# Mutating a nanobody against a Halovivax ruber DUF7344 protein

The target was a DUF7344 domain-containing protein from Halovivax ruber, possibly a single domain of it.

Target sequence: MSRGNEDAPNKHQLSVDLVLEILSQYQRREILRFCRDAPTNTFPMHQVITHLRDIEAELNDEEPGTDHLQSVLMHVHGPKLDTVGLVEYDIGEQYIEYFPNDQIETALEHIDRMEDDW

Starting nanobody, numbered sequentially like the target: QVQLQESGGGLVQAGGSLRLSCAASGSIRSIEYAGWYRQAPGKEREQVAGITEDGSTEYADSVKGRFTISRDNDTVYLQMNSLKPEDTAVYYCAAIIELRGSSGFPYLYWGQGTQVTVSS

In silico complex, binder last:
């Protein structure tokens, strides 16, 4: 019996080094937090972009442009997350699909606890 | 703090070739992505070619087979062959760069542009 309807086993067991590389950039952590906490596993890209813009505005009092964030998502974060099987993204239809990974979500939980203590 | 400097533009006859260079300078930790864009008078800026950190490339349909993007350290190149008058435009280098000493925040930077003019 599978765990949930659209949930499949992870494509890869990730090395510690790869987990740390993925989580080393705060924008990738915020993307993964958005995906983890959402009620669905498929999202329009604009929802992820809006999330990142709101986070950047709170941290820096300046909003990066939507074109900037779309470029970074499309050319940097999307490919890195896709390569390890955490997301699939469809540039033509402008959607991101999230595939939960226990190693990543466990590591994110630990980082969340560390940030709570800081 | 980061500067992108394009060079290699100029005037060339149709069927000719040009090689554009874009040198990135500053306290660069990594270039996560680089691309070439162009804008002709009265038209919207369009992506011509892109190259990711791992070397994967992408091209606009209008230039496939004629243009080749490549990278060597902090310099990005665009080899343009079989040039057509329709390729006439200002060509801009763009790169997503993570700086040393930053919080690891990649940011998109643009060059000033270099003119390419292809005469018939």

Nothing here was measured: every structure and every effect on binding is a computed prediction.

## The contacts around the target's Gln25 and His75

The first variant had arginine in place of the nanobody's Glu58, in CDR2, and histidine in place of Pro106, in CDR3. Glu58 had only grazed the target's His75, while Pro106 rested against its Gln25. All told, this variant was predicted to bind more weakly. It had no reliable placement on the target, so there were no new contacts to inspect, and neither mutation could be singled out.

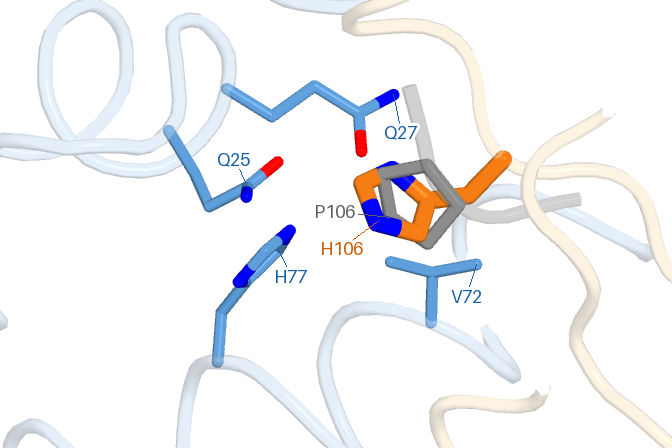
Histidine in place of Pro106 near the target's Gln25, Gln27, Val72 and His77, with the old side chain gray, the new one orange and target residues blue. Each close-up shows one of several predicted models, with close polar atoms joined by dashes; the text goes by what most predictions agree on, which may be fewer bonds.

Next came leucine in place of Phe105, a CDR3 residue whose ring lay against the target's Tyr26, Gln27 and Glu56. Predicted engagement of the target waned, and the binding position became uncertain. Leucine is also hydrophobic, but it is smaller and has no flat face, so this site may need the breadth of an aromatic ring.

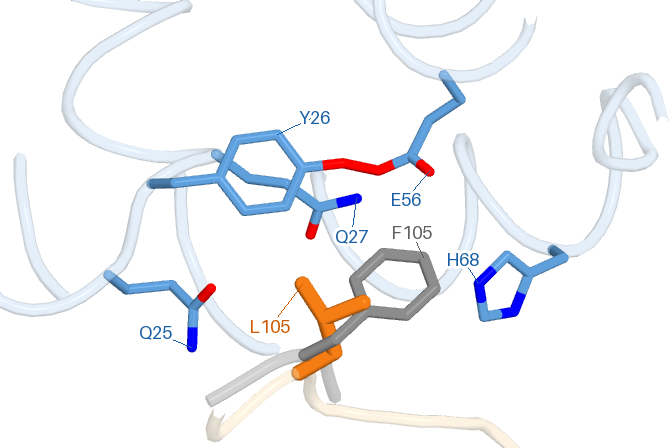
Leucine in place of Phe105, with the target's Gln25, Tyr26, Gln27, Glu56 and His68.

In CDR1, isoleucine was tried in place of Tyr33, which leaned on the target's His75. With this mutation, contact with the target was expected to weaken. No dependable complex emerged. A branched aliphatic side chain is probably a poor substitute for a ring against histidine's flat imidazole.

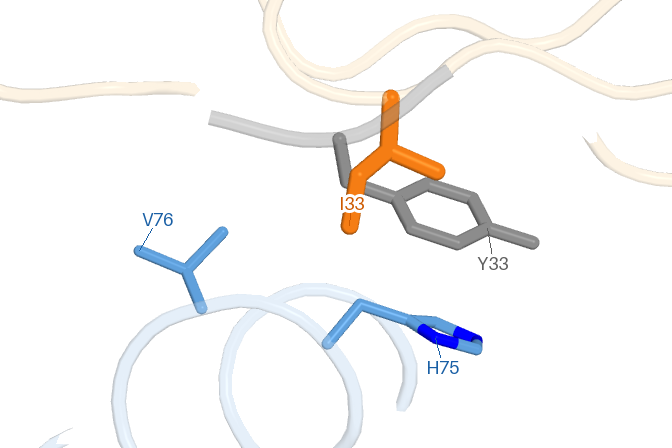
Isoleucine in place of Tyr33, beside the target's His75 and Val76.

## CDR3 along the target's helices

Another variant carried isoleucine in place of both Glu58, at the fringe of the target's His75, and Leu108, a CDR3 residue touching its His68. Overall, it was predicted to bind more weakly, and its position on the target was unclear. Isoleucine branches closer to the backbone than leucine and might have strained CDR3, but the CDR2 mutation could equally have been responsible.

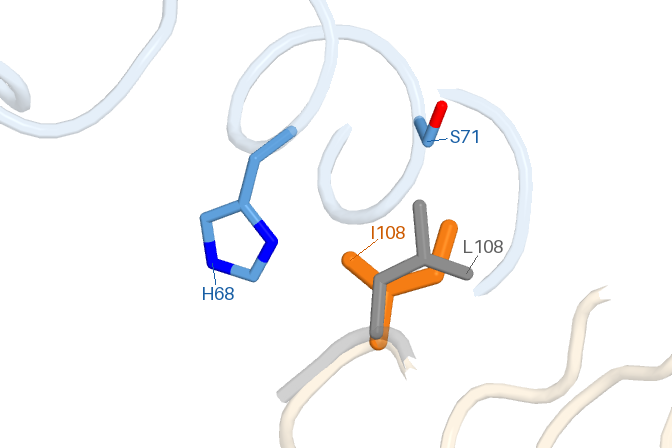
Isoleucine in place of Leu108, near the target's His68 and Ser71.

Histidine then went in place of Ile96, a CDR3 residue nestled against the target's Ser71, Val72 and Val76. Modelled engagement declined, again without a trustworthy binding position. The two valines offer a hydrophobic surface, which a polar ring probably suits less well than isoleucine does.

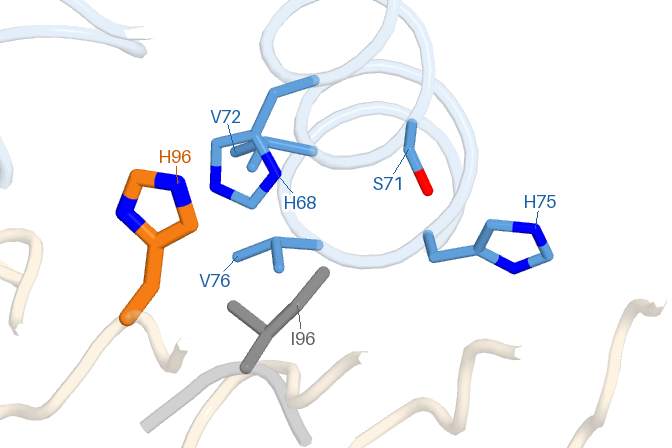
Histidine in place of Ile96, with the target's His68, Ser71, Val72, His75 and Val76.

The following variant paired proline in place of Ser103 with tryptophan in place of Phe105, both in CDR3. Ser103 had no lasting contact with the target, whereas Phe105 met its Tyr26, Gln27 and Glu56. With both applied, binding was expected to stay about the same, and the parent sequence was retained. Pro103 made no lasting contact either, and Trp105 kept the old partners while reaching the target's Leu59. The larger ring evidently fitted, though its extra reach brought no net gain in this pairing.

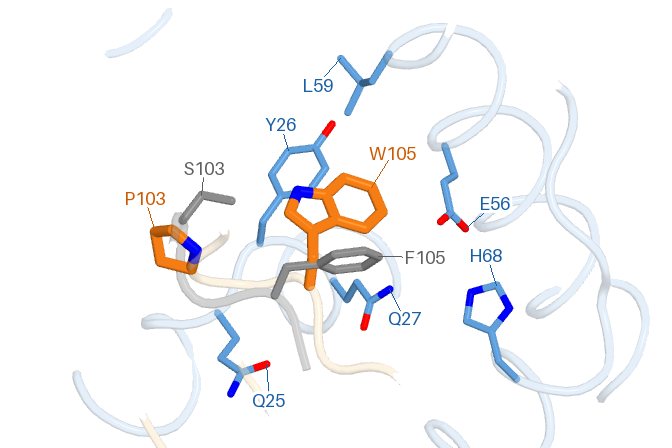
Tryptophan in place of Phe105 and proline in place of Ser103, with the target's Gln25, Tyr26, Gln27, Glu56, Leu59 and His68.

Phenylalanine in place of Tyr107 removed a single hydroxyl from a CDR3 residue that sat against the target's His68. This variant was predicted to bind more weakly and could not be placed with confidence. The hydroxyl seemed to matter, although the parent's contacts did not show why.

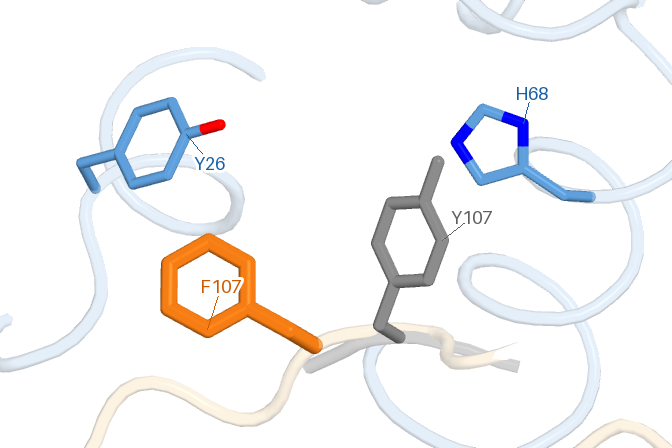
Phenylalanine in place of Tyr107, near the target's Tyr26 and His68.

Tryptophan in place of Phe105 returned, now with glutamate in place of Leu108. The old phenylalanine touched the target's Tyr26, Gln27 and Glu56, and the leucine its His68. Predicted engagement intensified greatly, and this variant became the parent sequence.

Trp105 spread across the target's Tyr26, Gln27, Leu52, Ile55, Glu56 and Leu59 and hydrogen bonded to Glu56. Glu108 stayed against the target's His68 and added a hydrogen bond to Ser71. Elsewhere, the nanobody's Tyr33 gained a hydrogen bond to His75, Gly104 paired backbone to backbone with Gln27, and Pro106 also reached Gln27. In exchange, its Glu53 lost a salt bridge to the target's Lys80, Ile96 left Ser71, and Tyr107 left His68.

Tryptophan's indole offers both a broad hydrophobic face and a hydrogen bond donor, while glutamate suits a polar histidine and serine pair. Since tryptophan had brought no net gain alongside Pro103, the two mutations may have worked together, but neither was tested alone.

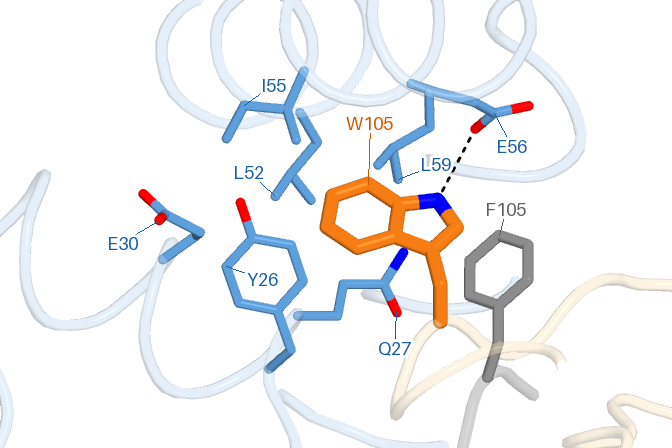
Tryptophan in place of Phe105, among the target's Tyr26, Gln27, Glu30, Leu52, Ile55, Glu56 and Leu59.

## The target's Val72, Val76 and Asn60

In the new parent sequence, glutamate was put in place of Ile96, which covered the target's Val72 and Val76. With this mutation, binding was expected to weaken sharply. Glu96 still touched both valines, but the nanobody sat differently on the target. Holding a charge against hydrophobic side chains that cannot replace its surrounding water was probably costly.

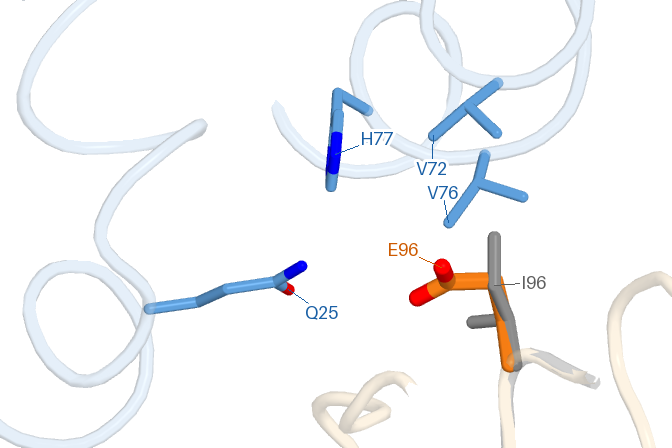
Glutamate in place of Ile96, with the old nanobody laid onto the new pose and the target's Gln25, Val72, Val76 and His77 drawn.

Histidine was next tried in place of Tyr107, which by now lay against the target's Glu56 and hydrogen bonded to its Asn60. On balance, the variant was predicted to bind far more weakly. His107 formed a hydrogen bond to Glu56 but missed Asn60, and the nanobody's Trp105 lost both its own bond to Glu56 and its contact with Leu52. The shorter side chain may have competed with tryptophan for the same carboxylate. Like phenylalanine, it lacked tyrosine's far-reaching hydroxyl.

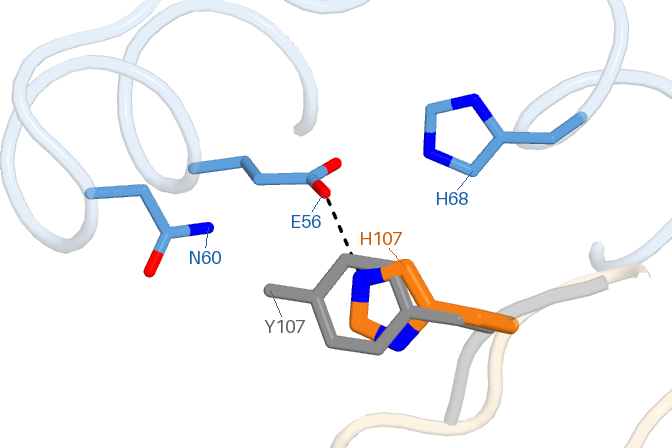
Histidine in place of Tyr107, with the target's Glu56, Asn60 and His68.

## CDR3 beside the target's Gln25 and Gln27

One variant combined histidine in place of Ile96 with threonine in place of Gly104. The isoleucine rested on the target's Val72 and Val76, and the glycine shared a backbone hydrogen bond with its Gln27. Modelled engagement fell steeply. The nanobody shifted, with His96 now touching and hydrogen bonding to the target's Gln25 and Thr104 making no stable contact. Threonine may have blocked a backbone shape available to glycine, but His96 had already fared poorly alone, so threonine's share was unclear.

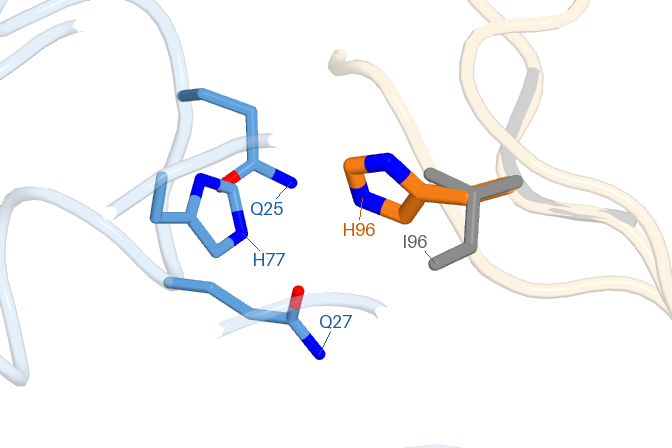
Histidine in place of Ile96, with the old nanobody laid onto the new pose and the target's Gln25, Gln27 and His77 drawn.

Then came leucine in place of Pro106, which touched the target's Gln25 and Gln27. With leucine there, contact was expected to strengthen, and the variant became the parent sequence. Leu106 kept both glutamines and extended to the target's Val72, plausibly covering hydrophobic surface that proline could not reach.

The surrounding contacts rearranged too. The nanobody's Gln47 gained a hydrogen bond to the target's His75 as Tyr33 lost its own, and Ser103 settled against Tyr26. Gly104 moved its backbone bond from the target's Gln27 to Gln25, while the nanobody's Glu98 lost a bond to Gln25.

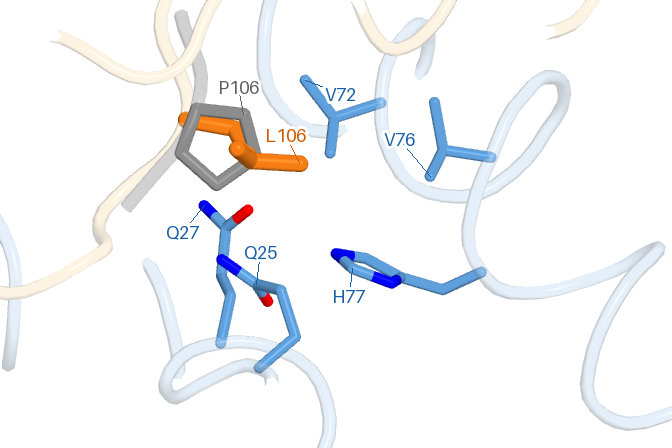
Leucine in place of Pro106, with the target's Gln25, Gln27, Val72, Val76 and His77.

## The target's His75 and its surroundings

The next variant had phenylalanine in place of Tyr33 and proline in place of Ser103, residues that touched the target's His75 and Tyr26, respectively. All told, it was predicted to bind more strongly, and both mutations were carried forward.

Phe33 stayed against His75, now joined by the nanobody's Ile96, while Gln47 lost its bond there. Pro103 had no persistent contact, but neighboring Gly104 traded its bond to the target's Gln25 for backbone pairing with Tyr26 and Gln27. Proline may have steadied the loop, and the ring at position 33 apparently sufficed without a hydroxyl. Still, Pro103 had also appeared in a variant with no net gain, and the credit could not be divided.

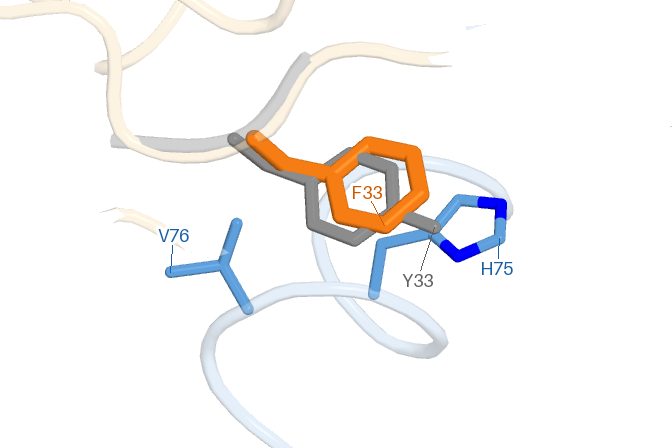
Phenylalanine in place of Tyr33, beside the target's His75 and Val76.

Aspartate in place of Glu58 shortened the CDR2 side chain that just brushed the target's His75. Predicted engagement persisted essentially unchanged, and the parent sequence stayed. Asp58 kept the negative charge but made no regular contact, suggesting that the glancing touch had contributed little.

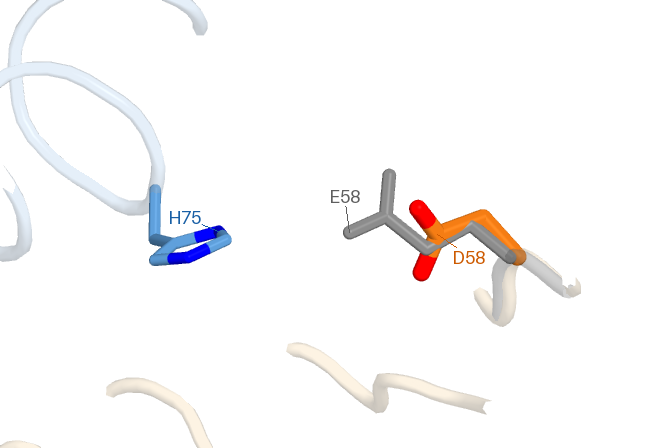
Aspartate in place of Glu58, near the target's His75.

## The helix from the target's His68 to Val76

Lysine in place of Ile96 was then combined with phenylalanine in place of Leu106. Ile96 met the target's Val72, His75 and Val76. Leu106 by now touched its Gln25, Gln27, Val72 and Val76, with a backbone hydrogen bond to Gln27. With both mutations applied, binding was expected to weaken greatly, and no credible complex was found. Lysine's charge probably clashed with the hydrophobic patch, in keeping with the other polar replacements at position 96. Phenylalanine might also have crowded the site, but its effect was not isolated.

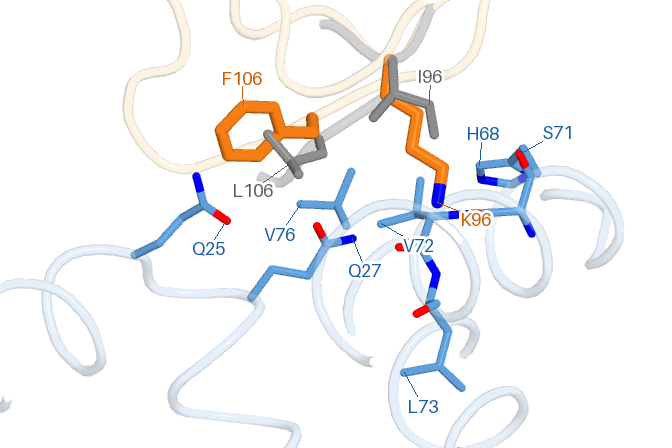
Phenylalanine in place of Leu106 and lysine in place of Ile96, laid onto the earlier design's pose, with the target's Gln25, Gln27, His68, Ser71, Val72, Leu73 and Val76.

Aspartate was also tried in place of Glu108, which lay against the target's His68 and hydrogen bonded to its Ser71. This variant was predicted to bind far more weakly. Asp108 still touched His68 but bonded to it instead of Ser71. The nanobody's Glu53 regained its salt bridge to Lys80, Ile96 slid from His75 toward Ser71, and the Leu106 backbone bonded to His68. Meanwhile, Gly104 lost both backbone bonds to the target. The charge was unchanged, so the likely cause was reach: a side chain one carbon shorter may have pulled CDR3 out of register.

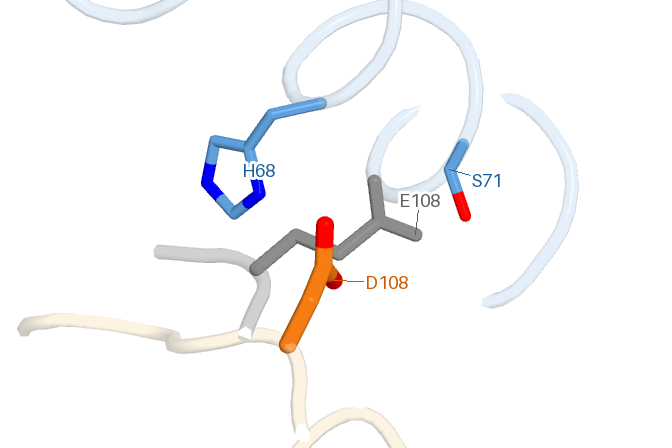
Aspartate in place of Glu108, with the target's His68 and Ser71.

## The whole interface

The best design differed from the start by Phe33, Pro103, Trp105, Leu106 and Glu108. It had a confidently modelled interface and was predicted to bind far more strongly than the starting nanobody.

Final sequence: QVQLQESGGGLVQAGGSLRLSCAASGSIRSIEFAGWYRQAPGKEREQVAGITEDGSTEYADSVKGRFTISRDNDTVYLQMNSLKPEDTAVYYCAAIIELRGSPGWLYEYWGQGTQVTVSS

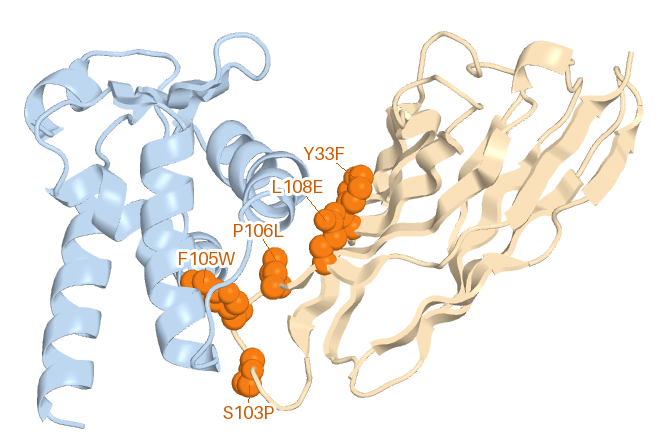
The final complex, with the target pale blue, the nanobody pale orange and side chains that differ from the start as orange spheres.

The predictions favored an interface carried mainly by CDR3. Nanobody position 105 called for a large aromatic, with tryptophan spanning the target's surface from Tyr26 to Leu59 and bonding to Glu56. Isoleucine at 96 and leucine at 106 supplied aliphatic cover for the target's Val72 and Val76. In CDR1, an aromatic ring at 33 suited the target's His75, with Glu32 resting on Val76.

Around that core, the favored polar contacts depended on geometry: tyrosine at 107 to reach the target's Asn60, glutamate at 108 to reach its Ser71, and glycine at 104 pairing with the backbone of Tyr26 and Gln27. The predictions argued against polar or charged residues at 96, against giving up the rings at 33 and 105, and against shortening 107 or 108, even when the replacement formed a hydrogen bond of its own.